User: An arginine on one of the target's helices lies against a methionine and a glutamate of a nanobody. The target is a nucleotide modification associated domain-containing protein from Solibacillus, possibly just one domain of it.

Target sequence: MQINPMRIQEQTDDLAQLLAKKNADYGNSFEEQFNEYGLTCVLIRLDDKLRRLKNLNKNEAQVNESIADTLQDIAGYAILASILTENENR

Starting nanobody: QVQLQESGGGLVQAGGSLRLSCAASAALSDDSMMGWYRQAPGKERAAAAAATSGGRTAAADSVKGRFTISRDNAKNTVYLQMNSLKPEDTAVYYCAAEDGTFFPVKYWGQGTQVTVSS

A model of the two together, with the target as the first chain:
Amino acid sequence: MQINPMRIQEQTDDLAQLLAKKNADYGNSFEEQFNEYGLTCVLIRLDDKLRRLKNLNKNEAQVNESIADTLQDIAGYAILASILTENENR
Amino acid sequence: QVQLQESGGGLVQAGGSLRLSCAASAALSDDSMMGWYRQAPGKERAAAAAATSGGRTAAADSVKGRFTISRDNAKNTVYLQMNSLKPEDTAVYYCAAEDGTFFPVKYWGQGTQVTVSS
């Protein structure tokens, strides 16, 4: 089966490296936005990504790479939002 | 390299209105976000309003209901309509753009001064 512990680990490691690189390159602008906009800074990005997924799903052109990239973006924003909301709950 | 050019700042009396514009020198990606930050005298720069390429918007609580952001993707331009201006809105307003996913503001404008007199 394609979904297994090794494949899950690979996907999460790839995402962790991407997020760490972006954070090191450009600092904390997402956190600055979260402080001013609250959860809305996440919601507006997720809304755009979900709309993009729906469009890709309806189109017959070969778009599997774009679907995978968009899903990774959604997971990345969810991780960042989880970090910021976890600190608020504590 | 993308350059951001602000216009529309100036001096206005409290209760008045201004409209800021910011044009990008080239198209940004589908993943881009354009918006406005402001830095008041003696304060840290803070996010004020933002718009995604898909047309979703956010605004800081201090400006909700008074500031409206809009974005024209065909012109690579973002606008900030500022109504019911208060002296505390006095700041340098910076256009900002993310051209990609996850955090960074990649491009900054030079800033435009908005001064609201009482």

How does the starting design sit?

Reply: That arginine is the target's Arg45, in a mostly helical site contacted by all three CDR loops and part of the framework. Numbering runs sequentially along each chain, with no antibody scheme. All structures and binding outcomes here are computed, and none is measured.

User: The first step swaps threonine 52 to serine in CDR2. The threonine packs against target Ile44 and Asp48 and hydrogen-bonds to the latter. What happens?

Reply: Computed binding stays about level. Serine keeps the Ile44 contact but lets go of Asp48, suggesting that this hydrogen bond is dispensable. The starting design remains the current lead.

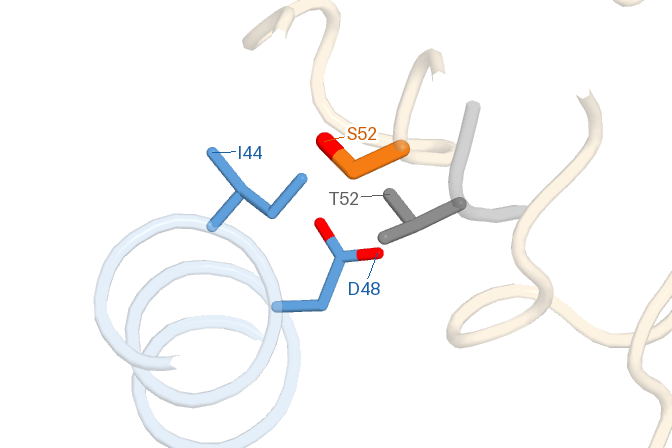
Threonine 52 to serine beside Ile44 and Asp48, with the old side chain gray, the new one orange and target residues blue. Each close-up shows one of several predicted models, with close polar atoms joined by dashes; the description keeps to bonds found in a majority of the models.

User: What about glycine 54 to aspartate? This CDR2 glycine hydrogen-bonds to target Asp48 through its backbone.

Reply: The swap is predicted to diminish binding sharply, and no reliable pose emerges. It probably pushes a carboxylate toward the target's acidic Asp47 and Asp48, where glycine needs little room.

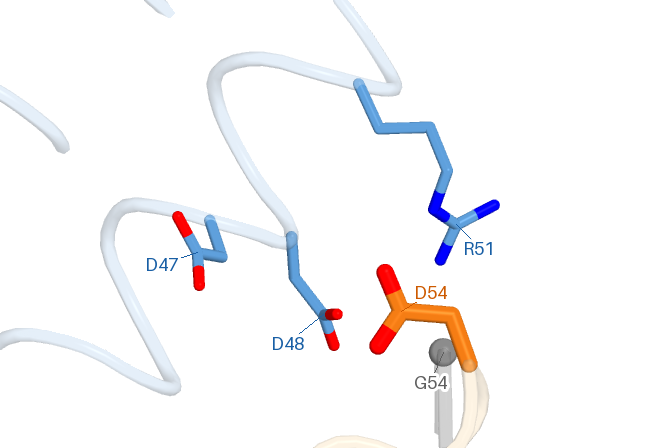
Glycine 54 to aspartate, laid onto the earlier pose, near target Asp47, Asp48 and Arg51.

User: CDR1's Asp31 forms a salt bridge with target Lys49 but lies near the like-charged Asp73. How does aspartate 31 to threonine fare?

Reply: Predicted binding hardly moves, so the swap is not kept. Threonine hydrogen-bonds to Lys49 and packs against it and the target's Asp48 and Arg52. That packing, with relief from repulsion, may offset the lost salt bridge.

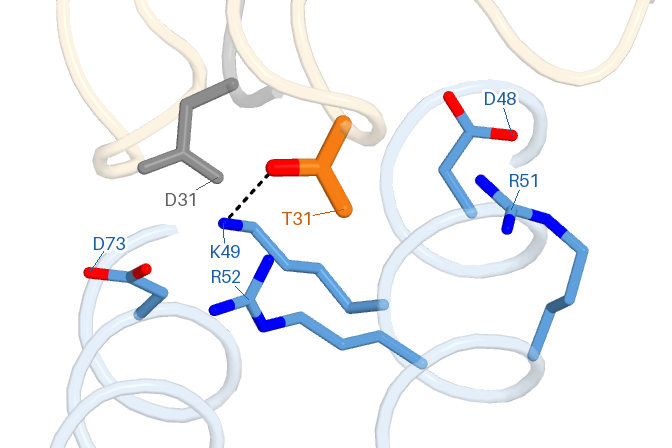
Aspartate 31 to threonine among target Asp48, Lys49, Arg52 and Asp73.

User: And glutamate 98 to serine in CDR3? The glutamate pairs with target Arg45 and hydrogen-bonds to Gln33.

Reply: This is expected to be a far weaker binder, with no dependable placement on the target. Serine is short and neutral, so it likely leaves Arg45 without its countercharge.

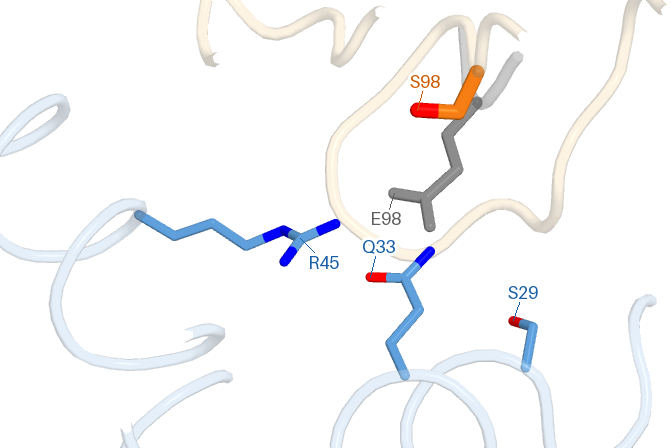
Glutamate 98 to serine near target Ser29, Gln33 and Arg45.

User: Further along CDR3, the backbone of Val105 hydrogen-bonds to target Ser29. What does valine 105 to isoleucine do?

Reply: The modelled interaction is essentially unchanged, and the lead stays. Isoleucine only grazes Ser29, so its extra carbon seems to find nothing useful.

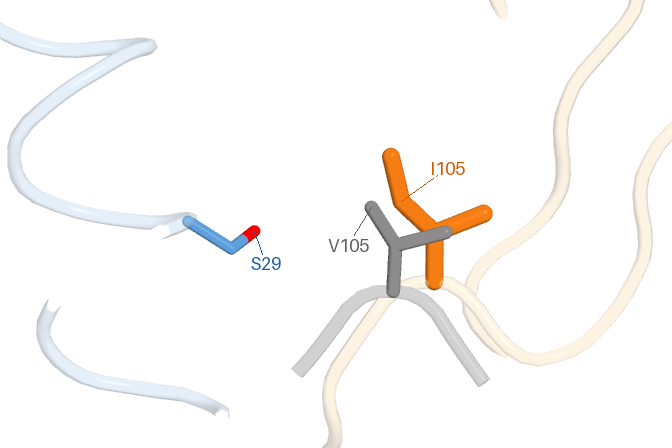
Valine 105 to isoleucine beside target Ser29.

User: The next step combines glycine 55 to tyrosine, arginine 56 to glutamate and phenylalanine 102 to valine. Gly55 has no lasting contact, Arg56 lies on target Ile44 and pairs with Asp47, and Phe102 nestles among target Leu18, Leu19, Lys22, Asp73, Gly76 and Tyr77. What is the result?

Reply: Computed binding goes down steeply, and the pose becomes uncertain. Reversing the charge opposite Asp47 and shrinking the group in that pocket are both plausible causes, but no swap can be singled out.

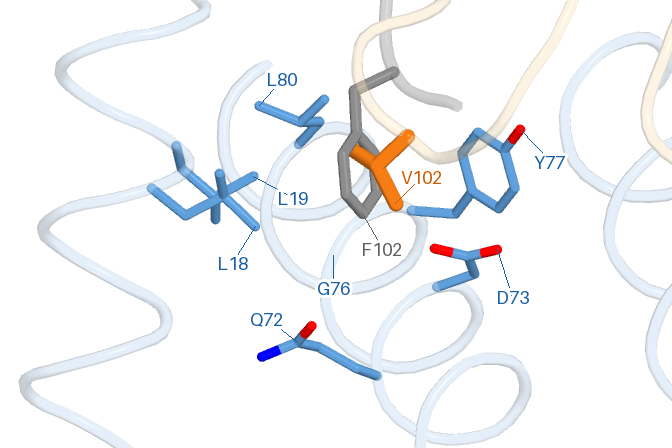
Phenylalanine 102 to valine near target Leu18, Leu19, Gly76, Tyr77 and Leu80.

User: What if the same valine whose backbone meets target Ser29 is swapped differently, valine 105 to tyrosine?

Reply: That is predicted to boost binding, and it becomes the current lead. Tyrosine makes no persistent target contact itself, but the nanobody's Phe103 now packs on target Asn28, and its Pro104 backbone bonds to Ser29. The benefit may come indirectly, from how the loop settles.

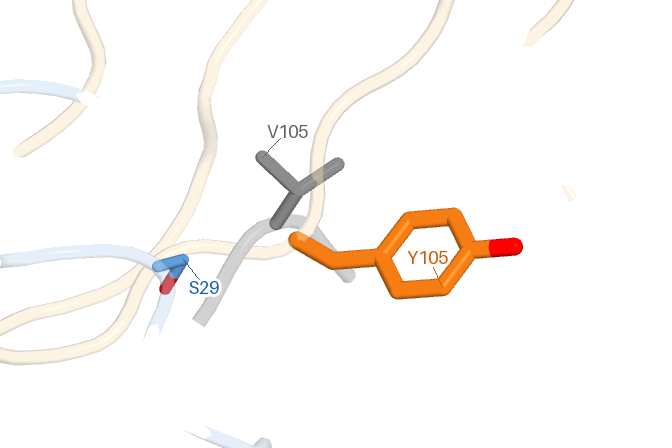
Valine 105 to tyrosine near target Ser29.

User: In this lead, Phe102 rests among target Leu19, Lys22, Asp73, Gly76, Tyr77 and Leu80. What comes of phenylalanine 102 to glycine?

Reply: The modelled interaction gets much weaker. Glycine offers only backbone hydrogen bonds, to target Arg45 and Tyr77, and the neighbouring Phe103 loses target Asn28 and Phe30 while picking up Leu19. The loop apparently cannot make up for the missing ring.

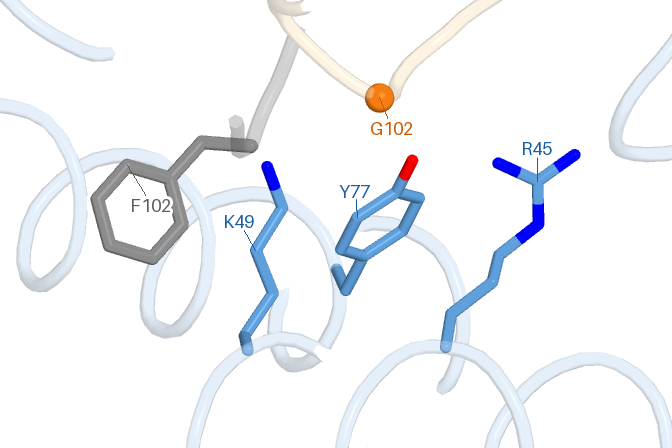
Phenylalanine 102 to glycine, with the old binder laid onto the new pose, near target Arg45, Lys49 and Tyr77.

User: How about methionine 33 to arginine in CDR1? The methionine lies against target Gln33, Ile44 and Arg45.

Reply: The variant is predicted to bind far more weakly and finds no convincing pose. A positive charge beside the target's Arg45 probably suits this spot poorly compared with methionine's flexible, nonpolar chain.

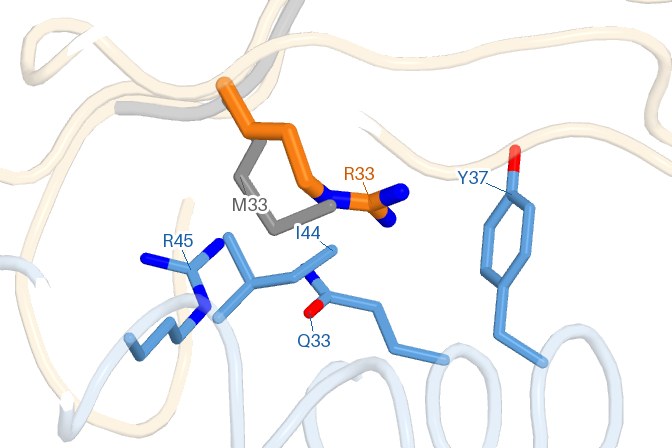
Methionine 33 to arginine near target Gln33, Tyr37, Ile44 and Arg45.

User: Asp31 still pairs with target Lys49, close to Asp73. What does aspartate 31 to asparagine give?

Reply: It gives a large drop in computed binding. Asparagine keeps only a hydrogen bond to Lys49. Lost charge cannot be the whole explanation, since threonine was tolerated in the starting design. Asparagine may lack threonine's compensating packing, though the two swaps also start from different leads.

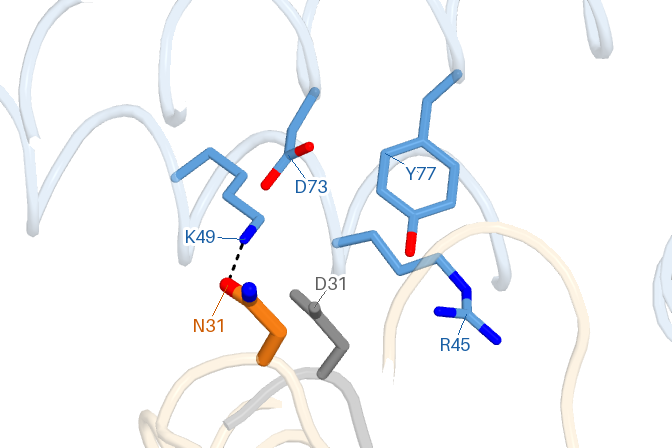
Aspartate 31 to asparagine near target Arg45, Lys49, Asp73 and Tyr77.

User: CDR3's Lys106 only brushes target Glu36. Does lysine 106 to arginine matter?

Reply: It is predicted to bind more tightly and is carried forward alongside Tyr105. Arginine forms a salt bridge with Glu36, likely because its broad, far-reaching guanidinium group meets the carboxylate more easily.

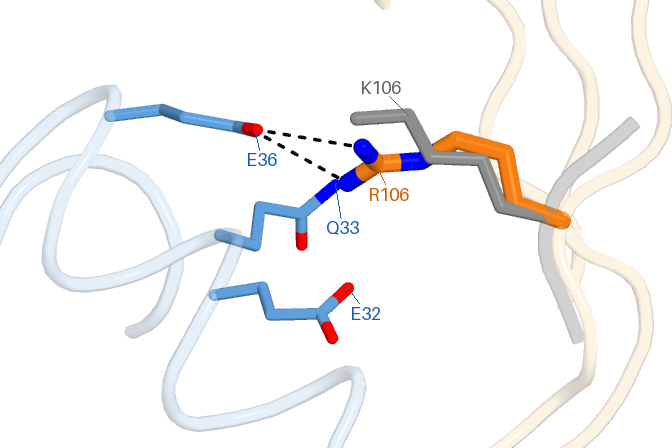
Lysine 106 to arginine near target Glu32, Gln33 and Glu36.

User: Now CDR3 takes threonine 101 to arginine, phenylalanine 102 to glycine and proline 104 to phenylalanine together. Thr101 hydrogen-bonds to target Lys22, Phe102 fills the pocket by Leu19, Gly76 and Tyr77, and Pro104's backbone bonds to Ser29. How does that turn out?

Reply: Computed binding goes up, and all three swaps enter the current lead. The pose shifts. Arg101 forms salt bridges with target Asp69 and Asp73 and a hydrogen bond with Gln72. Gly102 makes little contact, while Phe103 now occupies the pocket that Phe102 held. Phe104 spreads over target Lys22, Asn23, Tyr26, Gly27, Asn28, Phe30 and Leu80, roughly Phe103's former place.

In effect, the aromatic pair moves one position along the loop. That may explain why glycine is tolerated here, with both patches covered, although this step cannot divide the credit.

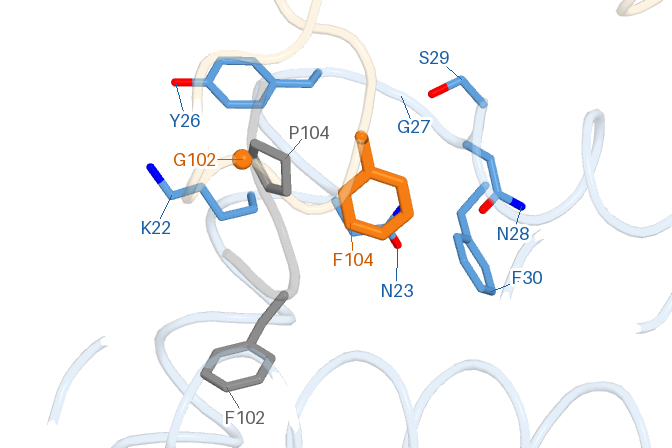
Phenylalanine 102 to glycine and proline 104 to phenylalanine, with the old binder laid onto the new pose, near target Lys22, Asn23, Tyr26 and Phe30.

User: Gly102 now just skims target Lys22 and Tyr26. What about glycine 102 to leucine?

Reply: The modelled interaction gets weaker. Leucine does pack on target Leu18, Asp73, Gly76 and Tyr77, but Phe103 already serves that surface. It may compete for the pocket or restrict a turn that glycine allows.

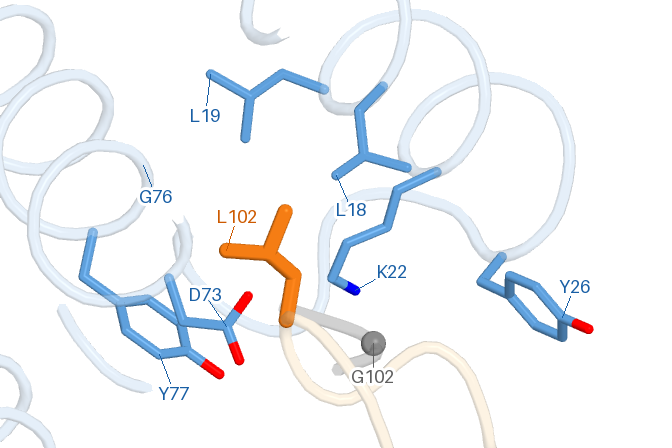
Glycine 102 to leucine near target Leu18, Asp73, Gly76 and Tyr77.

User: Phe103 sits against target Leu18, Leu19, Asp73, Gly76, Tyr77 and Leu80. What happens with phenylalanine 103 to leucine?

Reply: This is expected to be a much weaker binder. Leucine touches Leu19, Lys22, Gly76 and Tyr77 but misses Leu18, Asp73 and Leu80. Hydrophobicity alone seems insufficient, and a broad, flat ring probably fits better over the space left by the target's glycine.

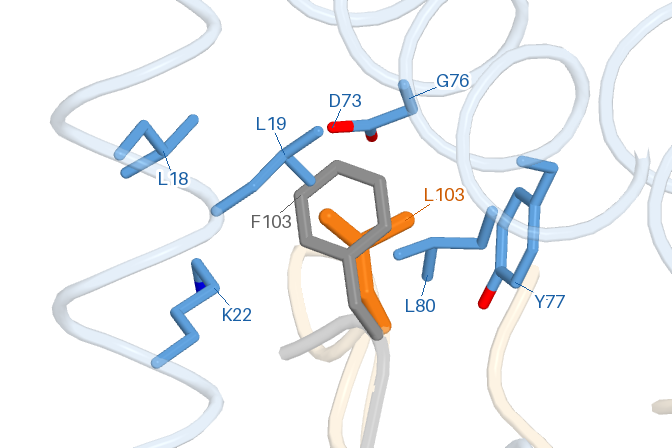
Phenylalanine 103 to leucine among target Leu18, Leu19, Lys22, Gly76, Tyr77 and Leu80.

User: And arginine 101 to phenylalanine? The arginine engages target Asp69, Gln72 and Asp73.

Reply: That swap is predicted to diminish binding. Phenylalanine leaves the acidic patch, instead packing on target Lys22 and bonding to it through the backbone. The loss suggests that Arg101's salt bridges contribute in their own right.

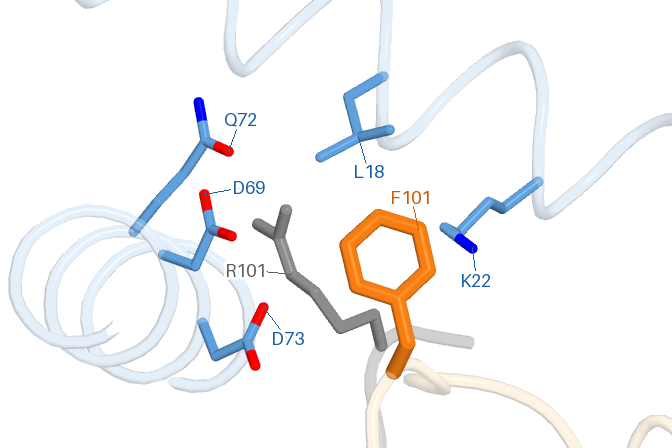
Arginine 101 to phenylalanine near target Lys22, Asp69, Gln72 and Asp73.

User: Another step joins aspartate 30 to serine, arginine 101 to aspartate and phenylalanine 104 to proline. Asp30 pairs with target Arg52 and bonds to Arg51 through the backbone, Arg101 holds the acidic patch, and Phe104 covers the stretch from Lys22 to Phe30. What follows?

Reply: Computed binding falls a long way. Ser30 has no stable contact, while Asp101 and Pro104 make only backbone bonds, to target Lys22 and Ser29 respectively. Charge pairing and aromatic packing disappear together, so the share of each is unclear.

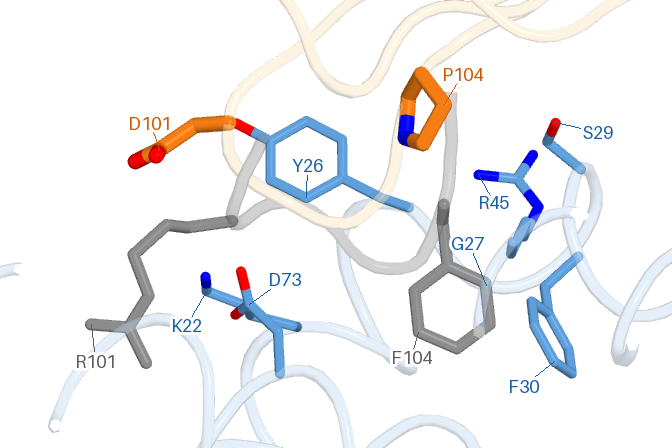
Phenylalanine 104 to proline and arginine 101 to aspartate near target Lys22, Tyr26, Ser29, Phe30 and Asp73.

User: In the current lead, Tyr105 packs on target Ser29 and Gln33, with a backbone bond to Ser29. How does tyrosine 105 to asparagine compare?

Reply: It is predicted to bind much more weakly. Asparagine instead hydrogen-bonds to target Lys22 and lies on Tyr26, and the nanobody's framework Tyr37 loses its bonds to target Ser29 and Glu32. The larger ring may help seat both loop and framework.

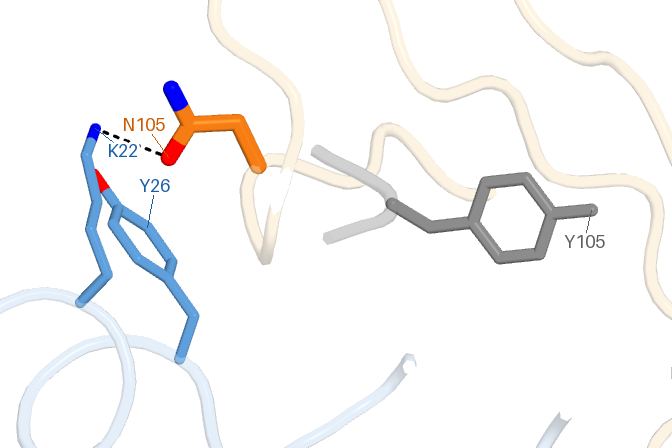
Tyrosine 105 to asparagine, with the old binder laid onto the new pose, near target Lys22 and Tyr26.

User: What about phenylalanine 103 to asparagine, in the pocket lined by the target's leucines, Gly76 and Tyr77?

Reply: The modelled interaction gets far weaker. Asparagine makes only glancing contact with target Lys22 and Tyr77. A small polar amide presumably leaves this largely nonpolar pocket unfilled.

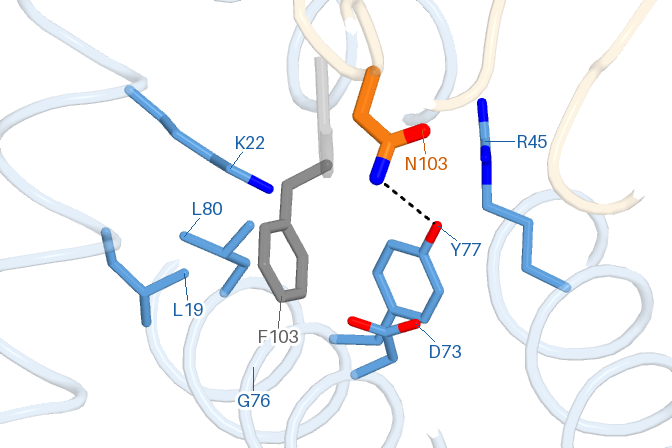
Phenylalanine 103 to asparagine near target Leu19, Lys22, Gly76, Tyr77 and Leu80.

User: Consider alanine 50 to glycine, glycine 100 to threonine and phenylalanine 103 to proline together. Ala50 packs on target Tyr37, Gly100's backbone bonds to Lys49, and Phe103 fills the pocket. What do they do?

Reply: Computed binding goes down, so the lead stands. Gly50 makes a backbone bond to target Tyr37, Thr100 has no regular contact, and Pro103 reaches only Leu19, Tyr77 and Leu80. Poorer pocket filling fits the other swaps at 103, but the contacts do not explain why this combination loses less.

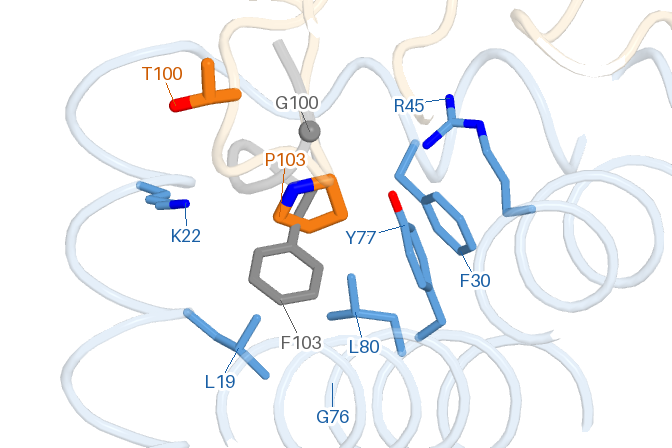
Phenylalanine 103 to proline and glycine 100 to threonine near target Leu19, Arg45, Tyr77 and Leu80.

User: Which design is best overall, and what does this target want?

Reply: The best carries threonine 101 to arginine, phenylalanine 102 to glycine, proline 104 to phenylalanine, valine 105 to tyrosine and lysine 106 to arginine. It is expected to be a far stronger binder than the start, and its interface is modelled with confidence.

Final nanobody: QVQLQESGGGLVQAGGSLRLSCAASAALSDDSMMGWYRQAPGKERAAAAAATSGGRTAAADSVKGRFTISRDNAKNTVYLQMNSLKPEDTAVYYCAAEDGRGFFYRYWGQGTQVTVSS

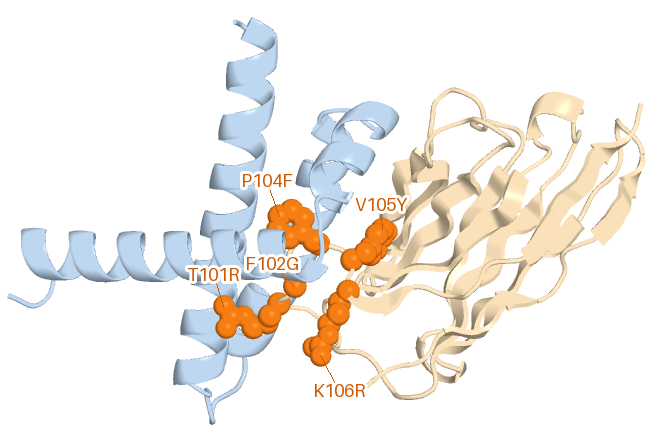
The final complex, with the target pale blue, the binder pale orange and side chains that differ from the start as orange spheres.

The predictions favor neighbouring aromatic rings in CDR3: Phe103 in the target pocket of Leu18, Leu19, Gly76, Tyr77 and Leu80, and Phe104 against target Tyr26 and Phe30. In this arrangement they prefer glycine at 102 and tyrosine at 105. Arginine is favored at 106, although in the final pose it packs on target Tyr26 and no longer pairs with Glu36.

Around that core, they favor matched charges, with the nanobody's Arg101 facing target Asp69 and Asp73, Glu98 facing Arg45, and Asp31 facing Lys49 and Arg52. The nanobody's Asp30 and Arg56 also pair with target Arg52 and Asp47, but neither is swapped alone. Nonpolar Met33 suits the target's Ile44 and Arg45, and tiny Gly54 suits the approach to Asp48.

The predictions argue against an acid at nanobody position 54, a positive charge at 33, a short neutral residue at 98, asparagine at 31 or 105, and anything that leaves the target's leucine-lined pocket without an aromatic ring.